# Mutations in a minibinder against a halobacterial Nudix hydrolase domain-containing protein

The target is a Nudix hydrolase domain-containing protein from Halobacteria.

Target sequence: MRDEDVTYVKKSCAYITRNDTELLVFEGPGHAGYQVPKGTVEAGEDPREALFREVIEESGLATFQGVRHLTTDVWRRREARRYVRNFYHVPVHEHRDAWTHTVTGEGAEVGAEFDYRWLDLANADAAAFALDLDDYLHTIPRGRDRPASTAPLAVSD

Starting minibinder sequence: GVAILEFEFESEDGEPIELAVGLRPVEDPEIDRYILEKVAAILRRNLDEEEAEEAFRIVEEAVERYRRR

The two are predicted to dock like this:
């Protein structure tokens, strides 16, 4: 397949954490396995702007302790459509252990119910994720106890 | 659309405290209160009492300014 026949779609994906130890995941209609908030970068938006919007629309979270880009990849290269996925780390302060959020905004998923819960990052390998959304969990910082002399967590590529 | 207000404060040990809040264009006082309660909790965990109160006033004033637009 020639490159001119392939459509590239930019996505932003959120690894939302609390207490540096737990990852926010959801289950919703359409896919078996855990997902993380994600969505298409719209015209006139950069991937960071899309990240904030998608997290608010899909989870209802509205207070964030930072947003850090982790990596960007190209997913599903063998099809006529490829996704340029921008993964971000988003620490939050959230006391709810679980909730159901009805997706807001515009798009195909509006009105869908997403059931949120937390996974322990130390055990995330045992969980089944949809859409290869766990590909970069290993890049999430694991808290303040990491030695300063380790390789710094650089903006990924 | 949603507006994102972003802030940076310095912790007691000199590390940056990054904070962002998302505000919907239609004001809902209960949602805004919940957002500010989370902001206060974050600031109190990372700043001494006097600094946390000052930082909170900065965020609260920015939210109020957005709502007056």
């Amino acid at each position: 397949m020639r490159d001119e026949d392939v459509t590239y779609v930019k996505k932003s994906c959120a690894y939302i954490t609390r207490n540096d130890t737990e990852l926010l995941v959801f289950e919703g209609p359409g896919h078996a396995g855990y997902q993380v908030p994600k969505g298409t970068v719209e015209a006139g938006e950069d991937p960071r702007e899309a990240l904030f919007r998608e997290v608010i629309e899909e989870s209802g979270l509205a207070t964030f302790q930072g947003v850090r880009h982790l990596t960007t990849d190209v997913w599903r290269r063998r099809e006529a459509r490829r996704y340029v996925r921008n993964f971000y780390h988003v620490p939050v302060h959230e006391h709810r252990d679980a909730w159901t959020h009805t997706v807001t905004g515009e798009g195909a998923e509006v009105g869908a119910e997403f059931d949120y819960r937390w996974l322990d990052l130390a055990n995330a390998d045992a969980a089944a994720f949809a859409l290869d959304l766990d590909d970069y969990l290993h890049t999430i910082p694991r808290g303040r106890d990491r030695p300063a002399s380790t390789a710094p967590l650089a903006v990924s590529d | 659309g949603v507006a994102i207000l972003e802030f940076e404060f310095e912790s007691e040990d000199g590390e940056p405290i990054e904070l962002a809040v998302g505000l919907r264009p239609v004001e809902d006082p209960e949602i805004d209160r919940y957002i500010l309660e989370k902001v206060a909790a974050i600031l109190r965990r990372n700043l001494d009492e006097e600094e946390a109160e000052e930082a909170f006033r900065i965020v609260e004033e920015a939210v109020e300014r957005y709502r007056r637009r």

All structures and effects described here are computed predictions, and none has been confirmed by experiment.

1. G22E places a glutamate on the binder's second strand, where G22 forms a backbone hydrogen bond with target A62. The prediction is far weaker binding than for the parent sequence, meaning the best design so far. The variant has no reliable pose, and the mutation is dropped. A long, charged side chain probably fits poorly where the two backbones approach so closely.

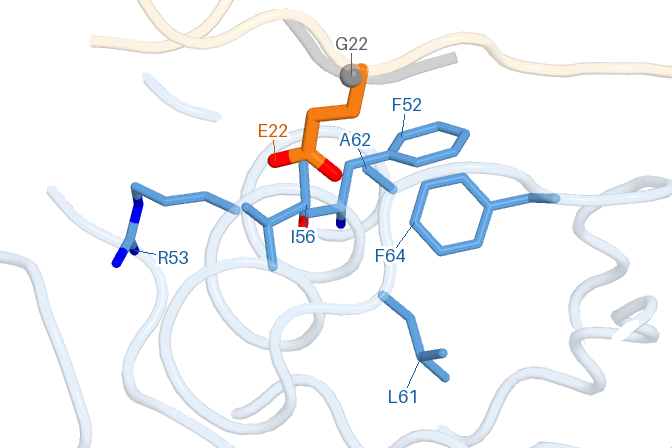
G22E overlaid on the parent's pose near target F52, I56, A62 and F64, with the old residue gray, the new one orange and target residues blue. In every panel, a dashed line is a polar contact in that particular model; the text follows the consensus of the predictions, so the two can differ.

2. E18N alters the same strand, where E18 grazes target F64, Q65, G66 and V67. In our computational screen, the mutation greatly weakens predicted binding and is set aside. No dependable complex emerges. The faint contacts of E18 do not explain so large an effect, although its charge or reach may matter.

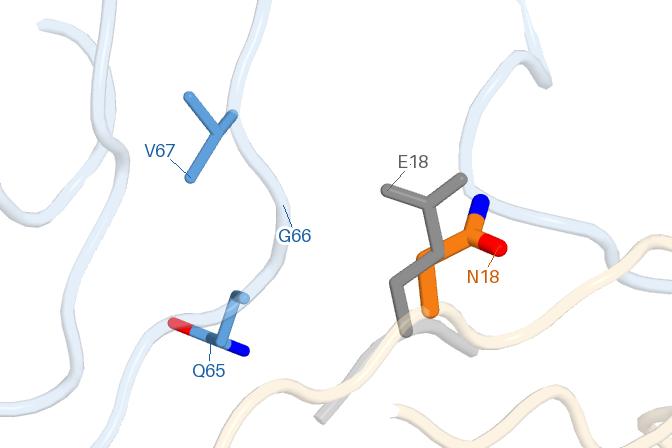
E18N beside target Q65, G66 and V67.

3. R45K exchanges one positive residue for another in the binder's first helix, where R45 packs against target H93 and hydrogen-bonds to it. The binder with R45K roughly matches the parent sequence in predicted affinity, and R45 stays. The pose shifts, and the lysine only brushes H93, suggesting that the hydrogen bond is dispensable.

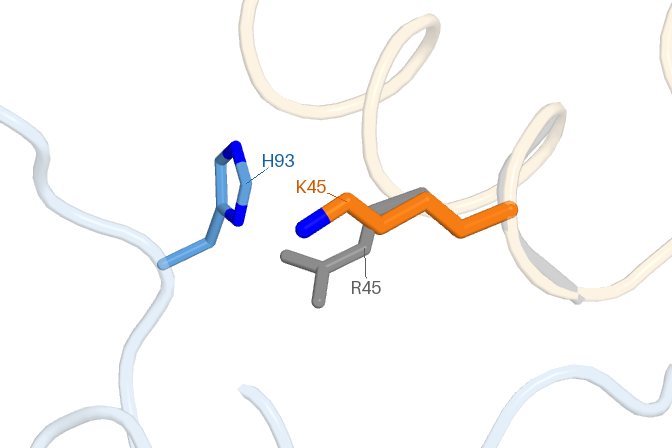
R45K and target H93, with the earlier binder overlaid on the new pose.

4. E6R reverses a charge on the binder's first strand, where E6 forms a salt bridge with target R48 and lies against F52. Compared with the parent sequence, the variant shows a large loss of predicted affinity and is discarded. It cannot be placed on the target with confidence. The likely cause is that an attraction to R48 has become a repulsion.

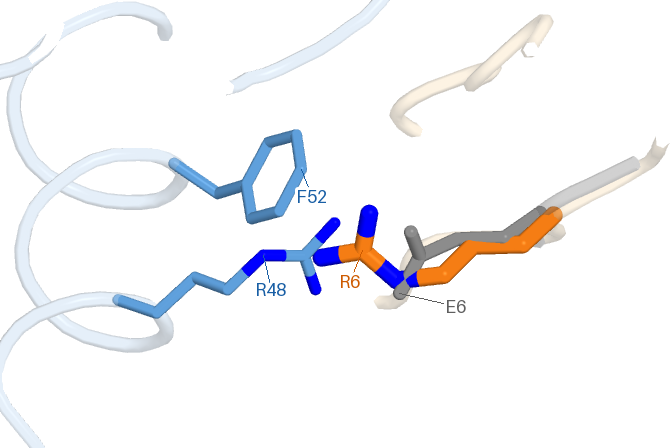
E6R overlaid on the parent's pose beside target R48 and F52.

5. V2R replaces a valine near the binder's N-terminus that rests on target I56. Taken alone, this variant is expected to bind far less tightly than the parent sequence, so it goes no further. Its pose is uncertain. Arginine is presumably a poor substitute for a compact, nonpolar side chain on this hydrophobic part of the target helix.

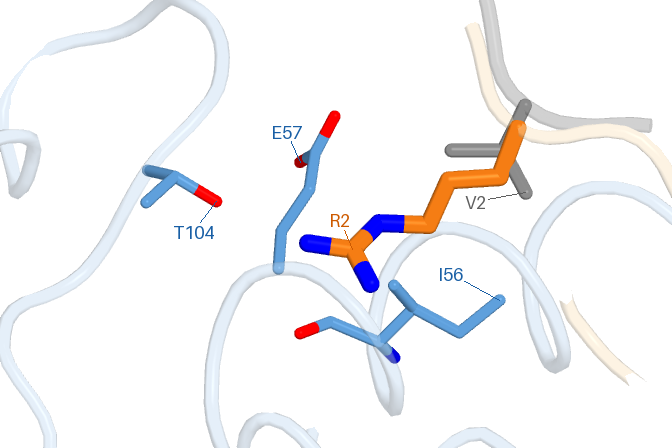
V2R overlaid on the parent's pose near target I56, E57 and T104.

6. G22A adds just a methyl group to the binder glycine that pairs with target A62. The computed verdict is weaker binding, and glycine is retained. The alanine keeps the backbone hydrogen bond and packs against target I56 and A62, so added contact is not necessarily a benefit. With glutamate faring worse still, the position appears to have little room for any side chain.

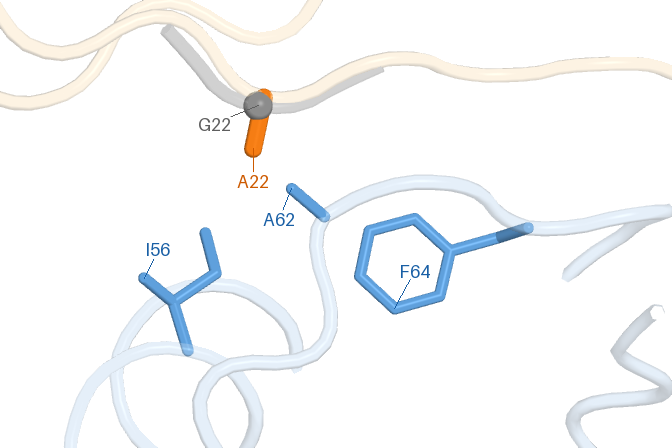
G22A among target I56, A62 and F64.

7. A20M lengthens a residue on the binder's second strand that packs against target F52 and F64 and shares a backbone hydrogen bond with F64. Our screen predicts essentially unchanged binding, and the mutation is not adopted. Methionine preserves these contacts and reaches target G66 and V67, while binder E18 settles against G66. The site evidently has space, but filling it with nonpolar bulk seems to earn little.

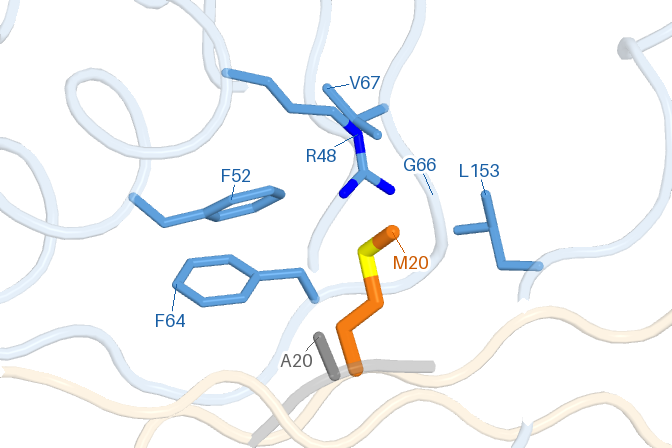
A20M with target R48, F52, F64, G66, V67 and L153.

8. L19I moves the branch point of a side chain on the binder's second strand that only skims target T63 and F64. The binder with L19I is predicted to outbind the parent sequence and takes its place. The isoleucine itself touches the target just as lightly. However, binder E18 gains a backbone hydrogen bond with target G66 and a salt bridge with R68, and binder I35 gains a backbone hydrogen bond to target T63. Beta-branched residues favor strands, so the benefit may come from steadying the strand that pairs with the target.

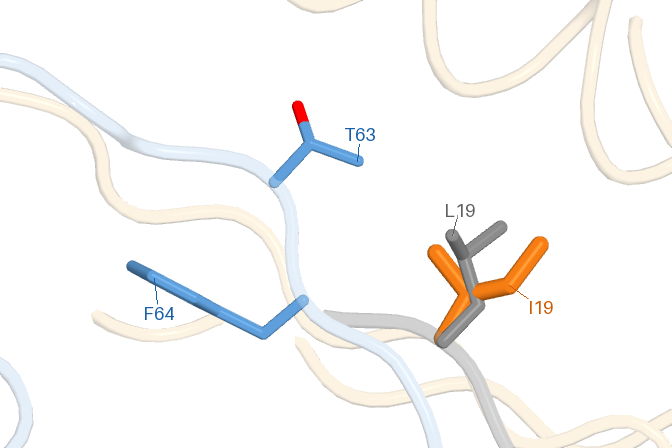
L19I beside target T63 and F64.

9. E8R, A20N and V26E enter together. Binder E8, on the first strand, and V26, in a loop, have no persistent target contact, whereas A20 sits against target F52 and F64. Relative to the parent sequence, the variant shows a steep fall in computed affinity, and the set is rejected. No convincing pose remains, and this result alone cannot assign the loss to any one mutation.

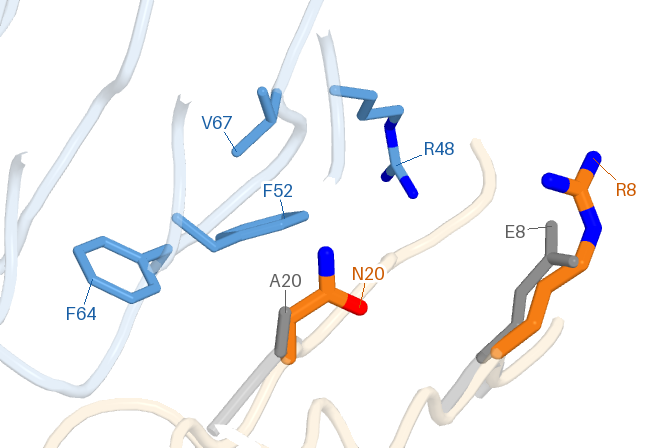
A20N and E8R overlaid on the parent's pose near target R48, F52, F64 and V67.

10. V2I, E8R and K38T form another combination. Binder V2 rests on target I56, and E8 makes no lasting contact. K38, in the first helix, packs against target T63, H93 and E94 and forms a salt bridge with E94. This variant may well bind more tightly, according to the prediction, and all three mutations join the parent sequence. I2 still meets I56, R8 has no stable partner, and T38 keeps T63 and H93 but gives up E94. The bond from binder I35 to T63 also disappears. These contacts do not account for the gain, and no single mutation can take credit, but the E94 salt bridge appears unnecessary.

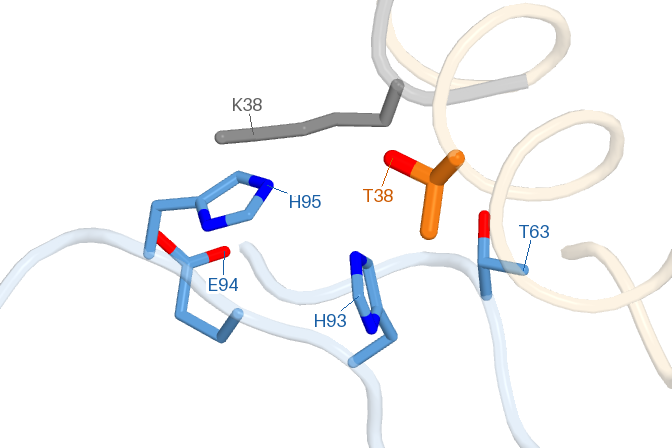
K38T with target T63, H93, E94 and H95.

11. E10R reverses the charge of a residue on the binder's first strand that has no regular contact with the target. The prediction is no real difference, so E10 remains. In a shifted pose, the arginine grazes target S149, T150 and A151, and binder E15 forms a salt bridge with target R144. These peripheral contacts near the target's C-terminus apparently add little overall.

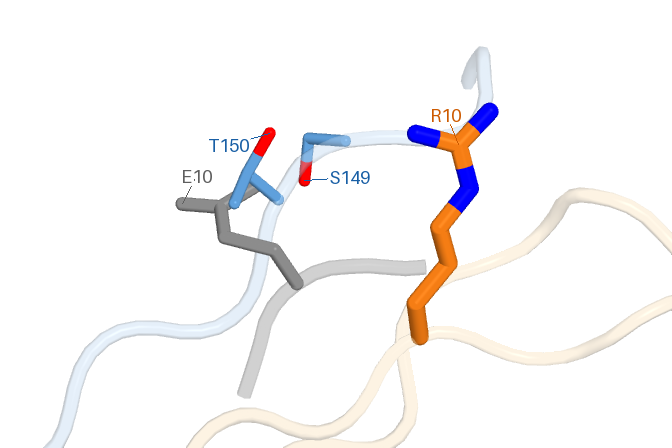
E10R near target S149 and T150.

12. R24L changes a residue in the loop after the binder's second strand, where R24 hydrogen-bonds to target T104. In our screen, the mutation strengthens predicted binding and is carried forward. The T104 bond is gone, leucine lightly touches target I56, and binder E18 loses its backbone bond with target G66. A nonpolar residue may suit the neighborhood of I56 better than a charged one, although so light a contact is an incomplete explanation.

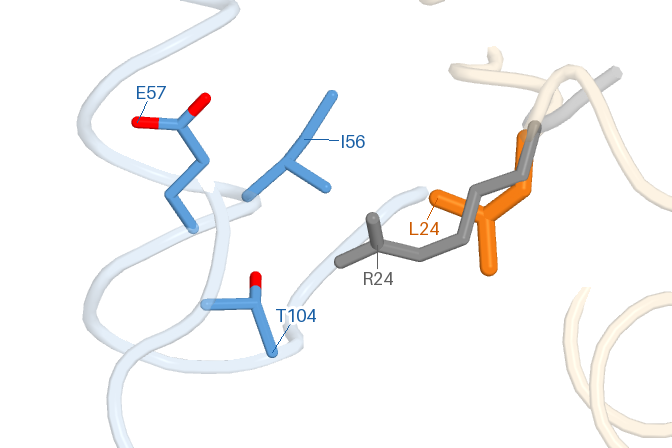
R24L near target I56, E57 and T104.

13. F9Y, V39Q and I42S make three hydrophobic binder residues more polar. F9, on the first strand, has no sustained target contact. In the first helix, V39 brushes target T63, and I42 packs against Q65 and H93. The binder with these mutations falls far below the parent sequence in predicted affinity, and none is kept. Its placement on the target is unreliable. Lost packing at position 42 or a less stable binder core could be responsible, but the effects cannot be separated.

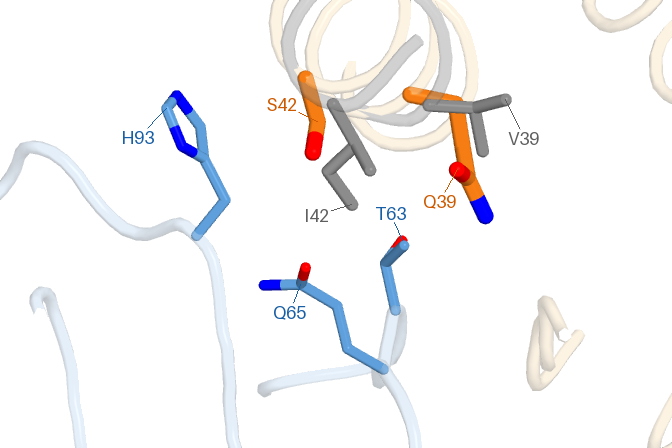
I42S and V39Q overlaid on the parent's pose near target T63, Q65 and H93.

14. A20N now appears by itself, replacing the binder alanine that packs on target F52 and F64 and pairs with the F64 backbone. Compared with the parent sequence, the variant shows a gain in predicted affinity and becomes the new parent. Asparagine retains those contacts and adds hydrogen bonds to the backbone of target G66 and V67. The pose shifts: binder I2 leaves target I56 for E49 and F52, binder I4 reaches E49, and binder T38 and A41 lose their packing on target H93. The amide probably helps by satisfying backbone groups that methionine could only lie against. Since E8R is also present here, suspicion for the loss in variant 9 falls on V26E, though it is never tested alone and the surrounding sequence has changed.

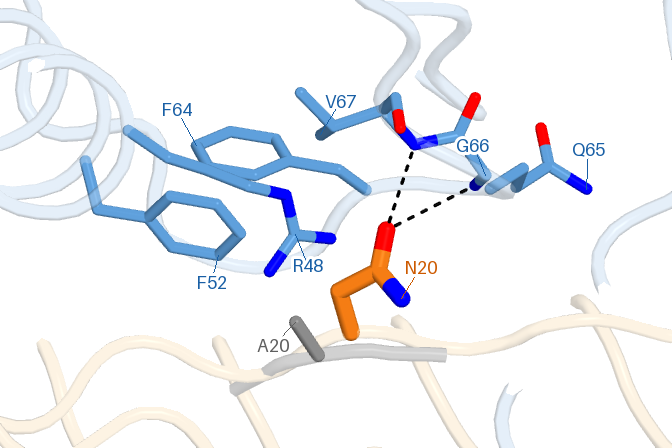
A20N with target R48, F52, F64, Q65, G66 and V67.

15. E6G removes the binder side chain that forms the salt bridge with target R48. On its own, this mutation is expected to leave binding far weaker than in the parent sequence, and E6 is kept. Glycine makes no stable target contact. Binder E18 loses target G66 and R68, and binder N20 loses its bond to G66. New contacts, from binder N20, I31 and Y34 to target F64, I56 and R96 respectively, do not compensate. Together with E6R, this points to a need for the negative charge, although glycine may also loosen the strand.

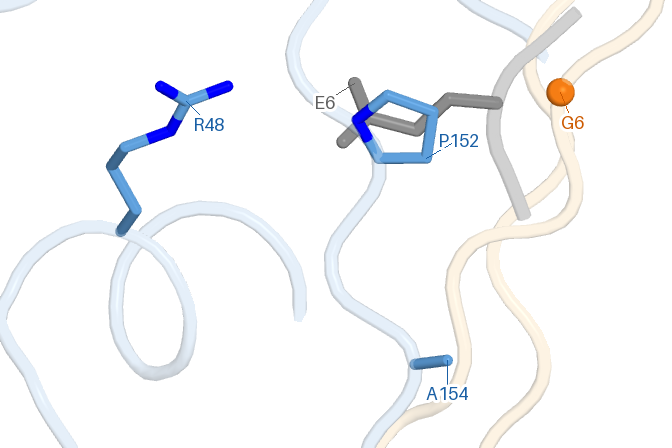
E6G near target R48, P152 and A154.

16. N20F substitutes an aromatic ring for the binder amide that packs on target F52 and F64 and bonds to the backbone of G66 and V67. The computed result is weaker binding, and asparagine stays. Phenylalanine keeps the backbone pairing with F64 and packs against F52 and the whole stretch from F64 to V67. It cannot make the side-chain hydrogen bonds, however, and binder E18 loses target G66 and R68. Across alanine, methionine, asparagine and phenylalanine, well-placed polar bonds seem to count for more than size.

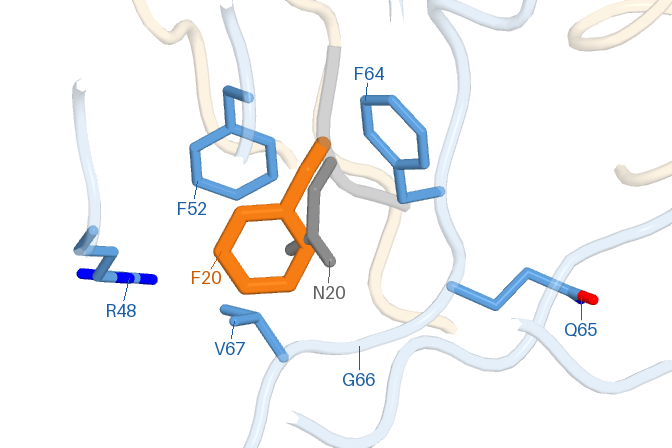
N20F with target R48, F52, F64, Q65, G66 and V67.

The best design overall is variant 14, which carries V2I, E8R, L19I, A20N, R24L and K38T. It has a confidently modelled interface and is predicted to bind far better than the starting design.

Final minibinder sequence: GIAILEFRFESEDGEPIEINVGLLPVEDPEIDRYILETVAAILRRNLDEEEAEEAFRIVEEAVERYRRR

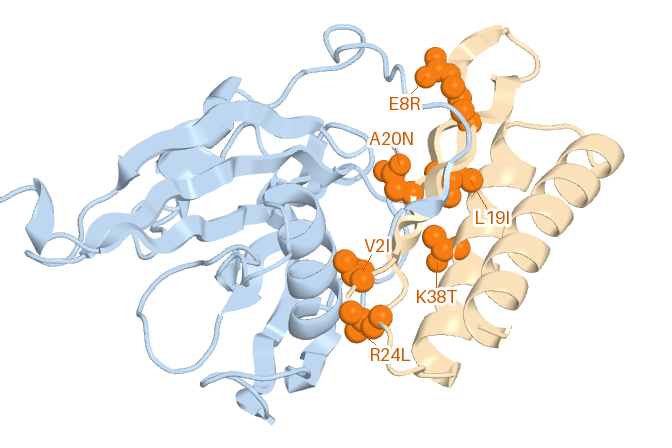
The final complex, with the target pale blue, the binder pale orange and side chains that differ from the start shown as orange spheres.

Against this target, the predictions favor a binder strand that pairs with the backbone at target A62 and F64. Along it, they prefer glycine at binder position 22, asparagine at 20 to bond with target G66 and V67, and beta-branched isoleucine at 19. Glutamates at binder positions 6 and 18 meet target R48 and R68. Aliphatic side chains at binder positions 2, 4 and 24 cover the target helix around E49, F52, R53 and I56. In the binder's helix, I35, T38 and I42 rest on target A62, T63, Q65 and H93, and Y34 meets E94 through R96, though none of these is tested alone. Binder position 45 accepts either arginine or lysine.

The predictions argue against adding a side chain at binder position 22, giving up either glutamate at 6 or 18, or placing arginine at 2. They also disfavor trading the hydrogen bonds at position 20 for hydrophobic bulk, and they show no reward for reaching toward the target's C-terminus from position 10.